Biochemist: The target is an anti-sigma factor antagonist from Planctomycetota: MSSGGLRRIDIDEFGDITIAKFIDNKILDETNIQIIGNQLFALVEQDGRKKIILDFSSVEYLSSAALGKLITMEKKVKAAQGNLRLCSIRPEIYEVFAITKLNQVFTICDDSDEALQSF

The starting nanobody, numbered sequentially along its chain, is: QVQLQESGGGLVQAGGSLRLSCAASGRTSGIEAMGWYRQAPGKEREFVATILGNGYPNYADSVKGRFTISRDNAKNTVYLQMNSLKPEDTAVYYCAALALLRDDYTGEEIYEVYWGQGTQVTVSS

Computed backbone of the complex, before any changes:
Amino acid sequence: MSSGGLRRIDIDEFGDITIAKFIDNKILDETNIQIIGNQLFALVEQDGRKKIILDFSSVEYLSSAALGKLITMEKKVKAAQGNLRLCSIRPEIYEVFAITKLNQVFTICDDSDEALQSF
Amino acid sequence: QVQLQESGGGLVQAGGSLRLSCAASGRTSGIEAMGWYRQAPGKEREFVATILGNGYPNYADSVKGRFTISRDNAKNTVYLQMNSLKPEDTAVYYCAALALLRDDYTGEEIYEVYWGQGTQVTVSS
């Protein structure tokens, strides 16, 4: 990640796997969501990452705009022939995925250890 | 705090079409997704389709290719175009909205699901 500006995700690496952890607990503001999206998309489009875990352990709220960025991210990773995993989603947030049936679109793991093992 | 009003249900012959509408009113700025569920007599309510605020749709396998969900953000209205209807599509169709609402007093945000009263769709053979 090379934006250098307002960083919204923490990046860690284990071999060829990238773990991106959301810093904010509320992903609601349109400007913040655009920044987060650009930083996520850069992992694939600029940095060439193909095995990516998104860690939601700090996330308490998501808007539909944030969900839209996640859908776009899934499409970009798949187009690059990579694999995307979501993990550590709190039960309240998981219900948003379940009621919208986005839990059928994404590969969701309980925690980062499970996500690491799923590649 | 969100009210949903369905319309467009009725009786139609197999192979026919109907278009359902669901208009949202009240505190609509917090709506993150809208969708349709249905319930046939003696069965559990089942998912039909949802659409996010950005227009991303999701469908139950049993309706893919026949039903189309769409939205008009200016009117806070979601539509379900139902084509090639079958007798097994007979059910009460419920509109649902997922809202993220902020309590003006406490500042706390919570997710709430709102349901309409339902509209009957009957498909005769």
């Amino acid at each position: 990640m090379s934006s250098g500006g307002l960083r919204r995700i923490d990046i860690d690496e284990f071999g060829d796997i990238t773990i991106a952890k959301f810093i904010d607990n509320k992903i609601l503001d349109e400007t913040n969501i655009q920044i987060i999206g650009n930083q996520l998309f850069a992992l694939v489009e600029q940095d060439g990452r193909k095995k990516i875990i998104l860690d939601f352990s700090s996330v308490e709220y998501l808007s539909s705009a944030a969900l839209g960025k996640l859908i776009t991210m899934e499409k970009k990773v798949k187009a690059a022939q990579g694999n995307l995993r979501l993990c550590s989603i709190r039960p309240e947030i998981y219900e948003v995925f379940a009621i919208t049936k986005l839990n059928q679109v994404f590969t969701i793991c309980d925690d980062s250890d499970e996500a690491l093992q799923s590649f | 705090q969100v009210q949903l009003q369905e319309s467009g249900g009725g009786l139609v012959q197999a192979g026919g079409s109907l278009r359902l509408s669901c208009a949202a009113s009240g505190r609509t700025s917090g709506i993150e997704a809208m969708g349709w569920y249905r319930q046939a007599p003696g069965k559990e309510r089942e998912f039909v389709a949802t659409i996010l605020g950005n227009g991303y749709p999701n469908y139950a396998d049993s309706v893919k290719g026949r039903f189309t969900i769409s939205r008009d953000n200016a009117k806070n209205t979601v539509y379900l175009q139902m084509n090639s209807l079958k007798p097994e599509d007979t059910a009460v169709y419920y509109c649902a909205a997922l809202a993220l609402l902020r309590d003006d007093y406490t500042g706390e945000e919570i997710y709430e699901v709102y349901w309409g009263q339902g509209t009957q769709v009957t498909v005769s053979s």

Structural biologist: The structures and the effects on binding are all computed predictions, not measurements.

Biochemist: What does the binder mutation Glu109Asn do in CDR3?

Structural biologist: Glu109 forms a salt bridge with target Lys26, and meets target Tyr61 through packing and a backbone hydrogen bond. Predicted binding is essentially unchanged, so the starting design remains the current lead. Asparagine keeps only the Tyr61 contacts, suggesting that the salt bridge adds little.

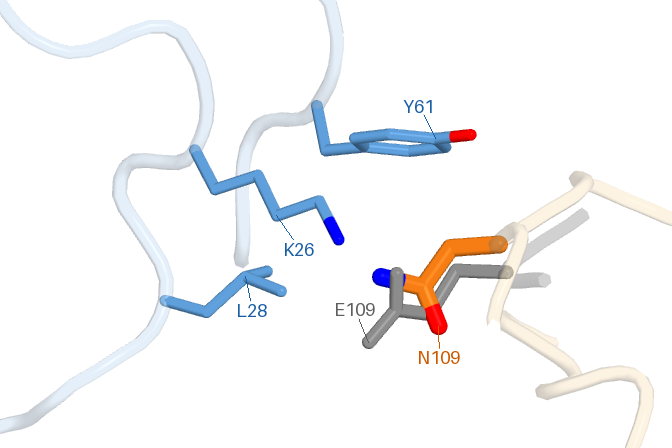
Glu109Asn beside target Lys26, Leu28 and Tyr61, with the old side chain gray, the new one orange and target residues blue. Each close-up shows one of several predicted models, with close polar atoms joined by dashes; the text counts only contacts that most of the models share.

Biochemist: What about Thr50Tyr in CDR2 with Val113Met in CDR3?

Structural biologist: Thr50 rests against target Thr100 and hydrogen-bonds to its backbone, while Val113 touches target Ile99. The pair is expected to reduce affinity. The variant cannot be placed reliably on the target, so crowding by either larger side chain is only a guess.

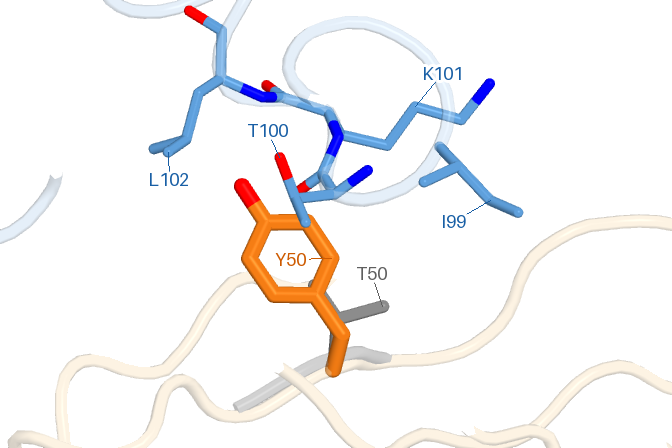
Thr50Tyr, overlaid on the current lead's pose, near target Ile99, Thr100 and Lys101.

Biochemist: And Leu98Glu with Leu100Met, both in CDR3?

Structural biologist: Binder Leu98 contacts target Val96 and Ile99, and binder Leu100 contacts target Leu28 and Tyr61. By the model, this variant is less likely to bind. Its placement is uncertain. Burying a charge against hydrophobic residues could be costly, but the methionine may also contribute.

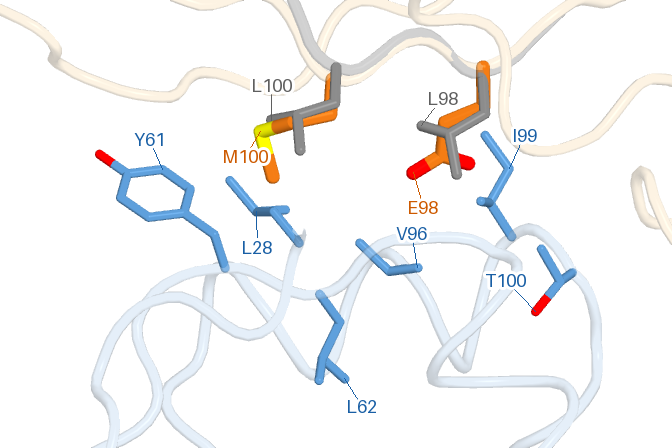
Leu98Glu and Leu100Met, overlaid on the current lead's pose, near target Leu28, Tyr61, Val96 and Ile99.

Biochemist: How does Thr50Glu fare alone?

Structural biologist: It replaces the threonine bonded to the backbone of target Thr100, and predicted binding is reduced. No dependable pose emerges. Both replacements at this position are larger than threonine, which hints at limited room.

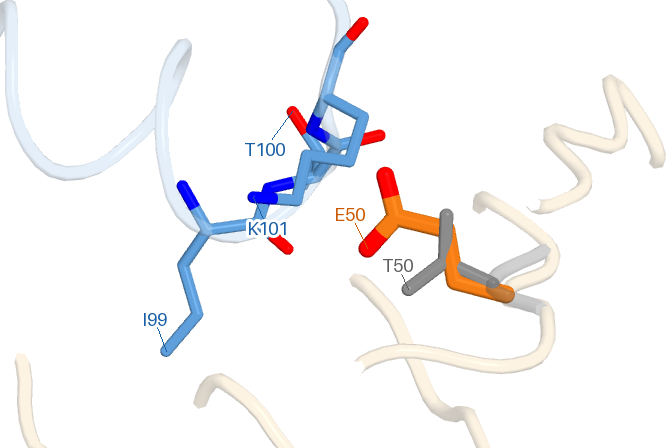
Thr50Glu, overlaid on the current lead's pose, near target Ile99, Thr100 and Lys101.

Biochemist: What happens with Glu109Tyr?

Structural biologist: This again removes the glutamate that engages target Lys26 and Tyr61. It is expected to enhance affinity and becomes the current lead. Tyrosine gives up the salt bridge, keeps the Tyr61 contacts and reaches target Leu28. Asparagine brings no such packing, so covering this hydrophobic patch probably explains the gain.

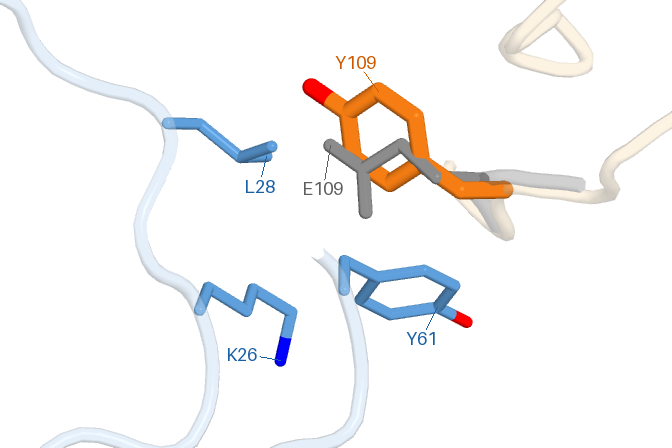
Glu109Tyr with target Lys26, Leu28 and Tyr61.

Biochemist: Suppose the next step adds Ala33Tyr in CDR1 and Asn58Leu in CDR2.

Structural biologist: Ala33 only grazes target Thr100, while Asn58 hydrogen-bonds to the backbone of target Thr100 and Lys101. The result is inferior by the score. Tyr33 meets target Ser64, Leu67, Val96 and Thr100, Leu58 meets target Leu102, and binder Tyr56 picks up target Lys75. However, binder positions 50 and 58 lose their bonds to the target backbone, which may outweigh the added packing.

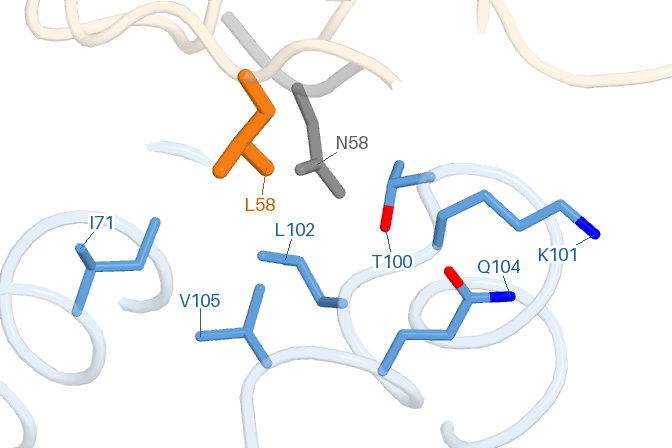
Asn58Leu with target Thr100, Lys101 and Leu102.

Biochemist: What does Asn54Val do in CDR2?

Structural biologist: Asn54 makes only a glancing contact with target Gly68. Predicted binding is improved, and the mutation is carried forward. Valine sits against target Ser64 and Ala65, while binder Tyr56 gains packing with target Gly68 and a hydrogen bond to Thr72. A compact nonpolar side chain may help the loop settle along this helix.

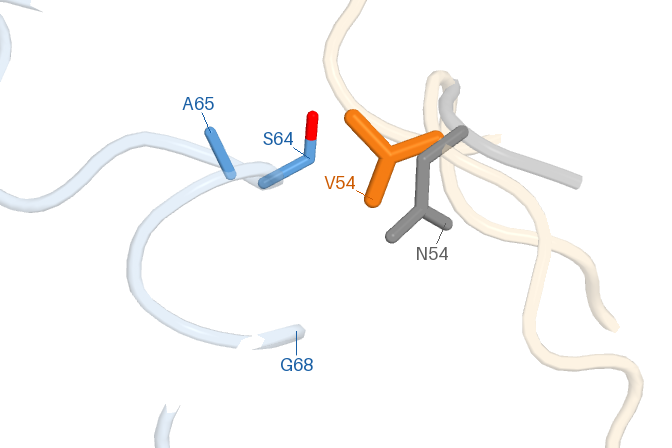
Asn54Val with target Ser64, Ala65 and Gly68.

Biochemist: And Tyr111Phe in CDR3?

Structural biologist: Tyr111 lies against target Tyr61, Ile93 and Val96, and hydrogen-bonds to the backbone of Leu62. The change is expected to reduce affinity. Phenylalanine retains Tyr61 and Val96 but loses Ile93 and the bond, so the hydroxyl probably anchors the ring.

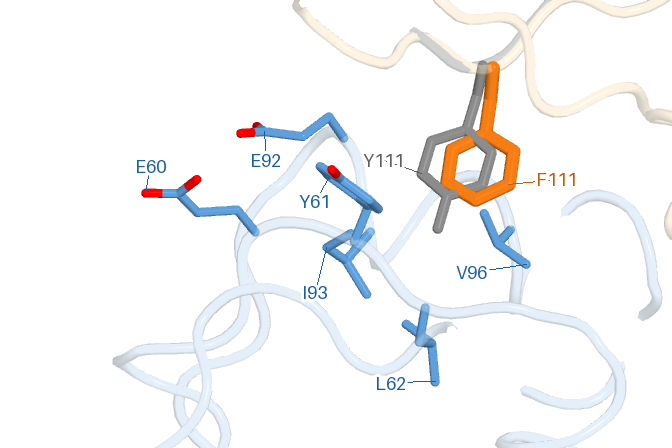
Tyr111Phe with target Tyr61, Leu62, Ile93 and Val96.

Biochemist: How about Gly53Tyr in CDR2?

Structural biologist: Gly53 scarcely reaches target Ser64. The variant is superior by the score and takes over as the current lead. Tyrosine makes the same marginal contact, so the contacts do not explain the gain.

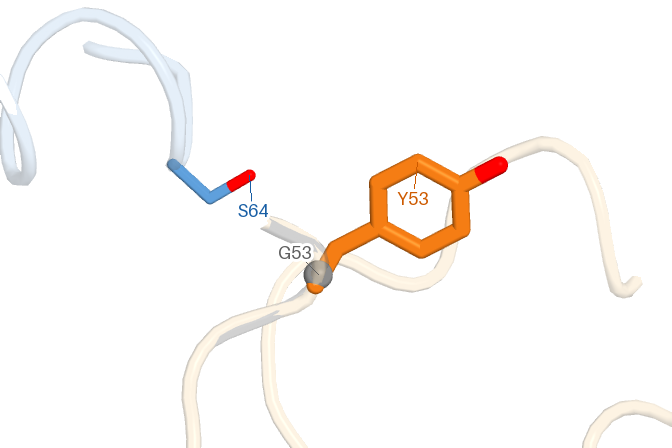
Gly53Tyr with target Ser64.

Biochemist: What follows from Asn58Pro?

Structural biologist: Asn58 still bonds to the backbone of target Thr100 and Lys101. Predicted binding is sharply reduced. Proline merely brushes those residues and Leu102. Binder Val54 loses target Ser64, and binder Tyr56 loses target Gly68 and Thr72, although binder Glu32 and Leu52 gain contacts. Proline cannot donate hydrogen bonds and may also distort CDR2.

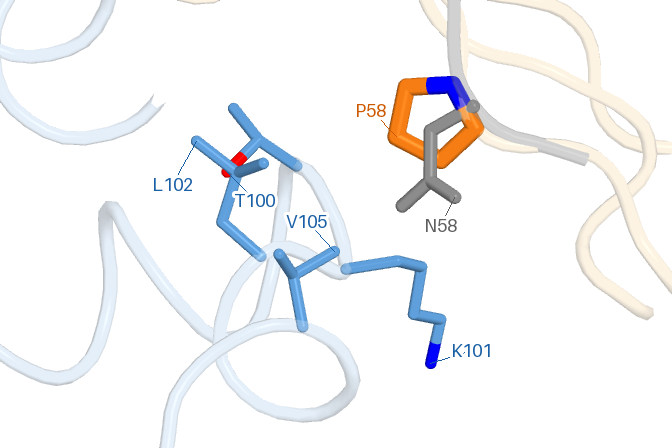
Asn58Pro with target Thr100, Lys101 and Leu102.

Biochemist: And Tyr53Asn together with Tyr56Phe?

Structural biologist: In CDR2, Tyr53 skims target Ser64, while Tyr56 covers target Gly68 and Ile71 and hydrogen-bonds to Thr72. The model rates this variant more likely to bind, so both mutations join the current lead. Asn53 stays peripheral, and Phe56 keeps the packing without the bond. Binder Glu32 gains a backbone hydrogen bond to target Ser64, while binder Leu52 and Val54 lose target Leu102 and Ser64, respectively. The hydroxyl at 56 seems dispensable, but neither mutation can be credited alone.

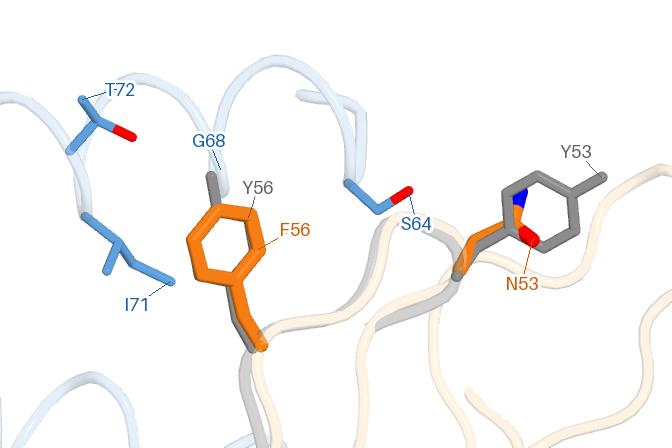
Tyr53Asn and Tyr56Phe with target Ser64, Gly68, Ile71 and Thr72.

Biochemist: What about Leu52Tyr in the same loop?

Structural biologist: Leu52 leans on target Leu67. This step is expected to reduce affinity greatly. Tyrosine contacts target Ser64, Leu67, Thr100 and Leu102 and hydrogen-bonds to Thr100, yet binder Glu32 loses its new backbone bond and binder Val54 leaves target Ala65. The bulky ring may wedge its neighbors away from the helix.

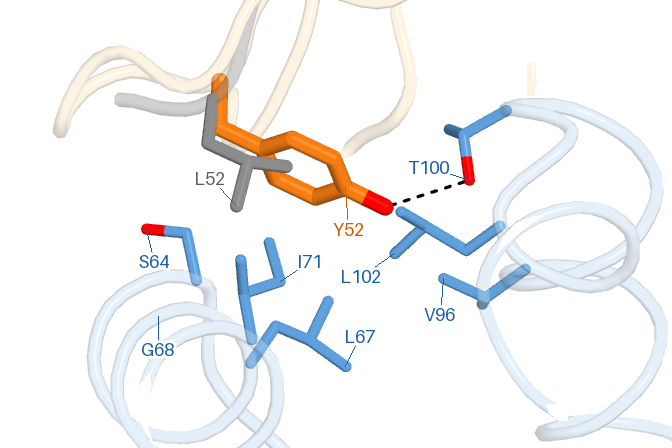
Leu52Tyr with target Ser64, Leu67, Thr100 and Leu102.

Biochemist: How does Glu32Asp in CDR1 compare?

Structural biologist: Glu32 nestles against target Ser63 and Ser64, hydrogen-bonding to both side chain and backbone of Ser64. By the score, aspartate is inferior. It keeps most contacts, but the bond from its own backbone disappears, and binder Tyr111 loses target Tyr61. With the charge unchanged, shorter reach is the likely cause.

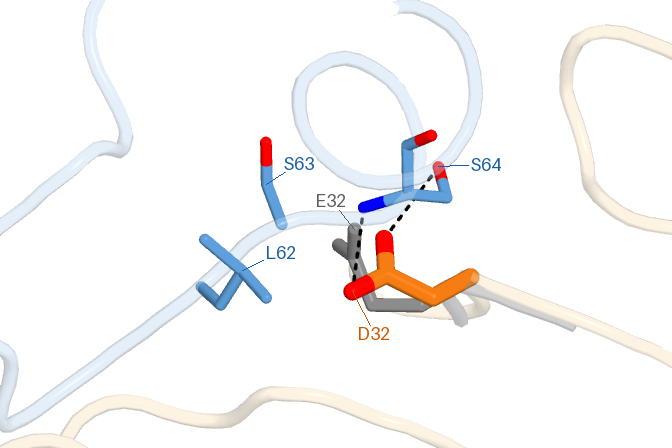
Glu32Asp with target Leu62, Ser63 and Ser64.

Biochemist: What does Tyr111Val do?

Structural biologist: It removes the tyrosine that spans target Tyr61, Ile93 and Val96 and bonds to Leu62. The variant is far less likely to bind, by the model. Only the Val96 contact survives. The larger penalty than with phenylalanine suggests that the ring matters as well as the hydroxyl.

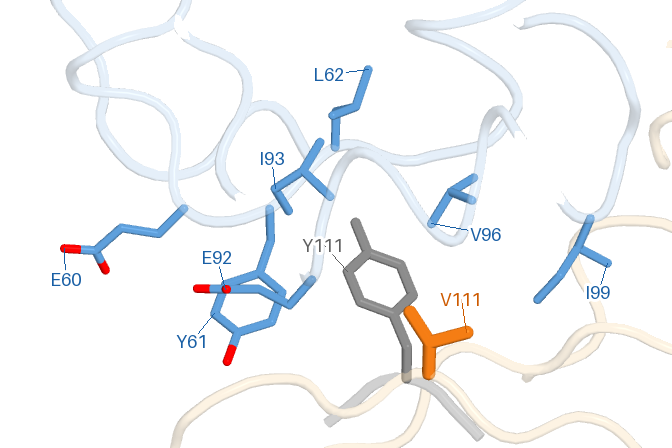
Tyr111Val with target Tyr61, Leu62, Ile93 and Val96.

Biochemist: And Tyr109Phe with Tyr111His?

Structural biologist: Tyr109 covers target Leu28 and Tyr61, and Tyr111 holds target Tyr61, Leu62, Ile93 and Val96. Predicted binding is reduced. Phe109 preserves its position's contacts, whereas His111 touches Leu62 and Val96 without the hydrogen bond. That points toward position 111, though this step does not isolate it.

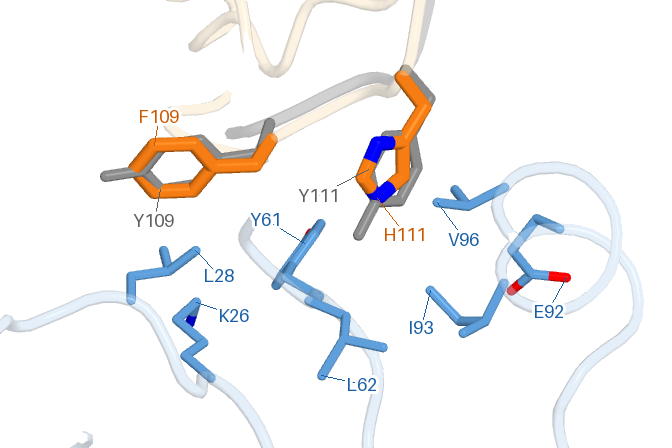
Tyr109Phe and Tyr111His with target Leu28, Tyr61, Leu62 and Val96.

Biochemist: What happens with Phe56Leu?

Structural biologist: Phe56 lies over target Gly68 and Ile71. Leucine is expected to reduce affinity. It keeps Gly68 but misses Ile71, probably because a broad ring spans this helix surface better.

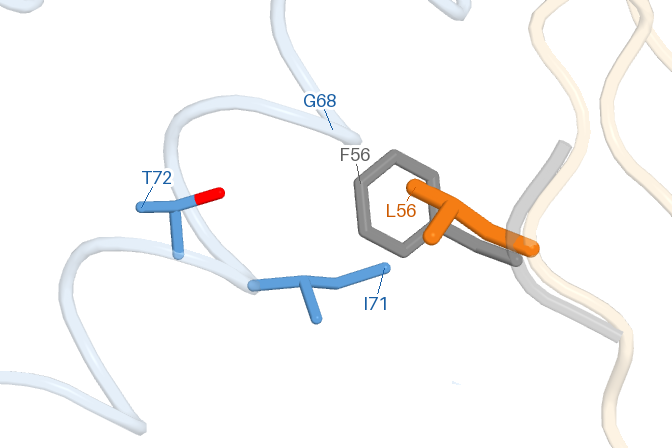
Phe56Leu with target Gly68, Ile71 and Thr72.

Biochemist: Which design ranks highest overall?

Structural biologist: The one carrying Gly53Asn, Asn54Val, Tyr56Phe and Glu109Tyr, whose predicted binding is greatly improved over the start: QVQLQESGGGLVQAGGSLRLSCAASGRTSGIEAMGWYRQAPGKEREFVATILNVGFPNYADSVKGRFTISRDNAKNTVYLQMNSLKPEDTAVYYCAALALLRDDYTGEYIYEVYWGQGTQVTVSS

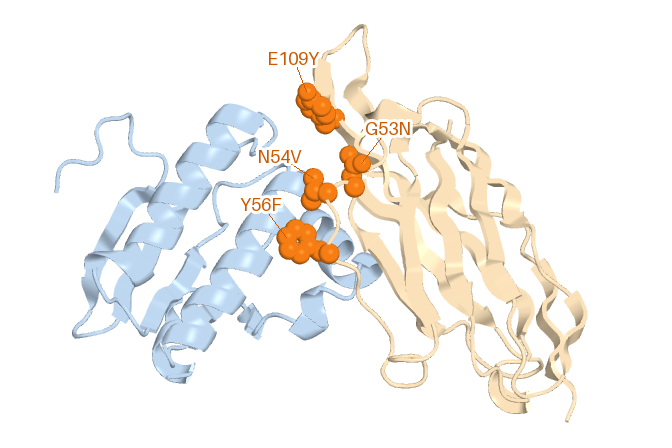
The final complex, with the target pale blue, the binder pale orange and side chains that differ from the start as orange spheres.

Biochemist: So what does this target want from a binder?

Structural biologist: The predictions favor aromatic rings at binder position 109, over target Leu28 and Tyr61, and at 56, over target Gly68 and Ile71. At 111 they favor tyrosine, which combines hydrophobic packing with a bond to the target backbone. Moderately sized nonpolar residues, binder Leu52 and Val54, suit the helix at target Leu67 and Ala65.

They also favor keeping binder Glu32 at target Ser64, and binder Thr50 and Asn58 along the backbone of target Thr100 and Lys101. Binder Tyr37, Phe47, Leu98, Val113 and Trp115 complete the modelled interface around target Val96, Ile99 and Lys101, though none is varied alone.

The predictions argue against extra bulk at 50 or 52, smaller side chains at 32, 56 or 111, and proline at 58. Added contacts appear to be a poor trade when they cost backbone hydrogen bonds.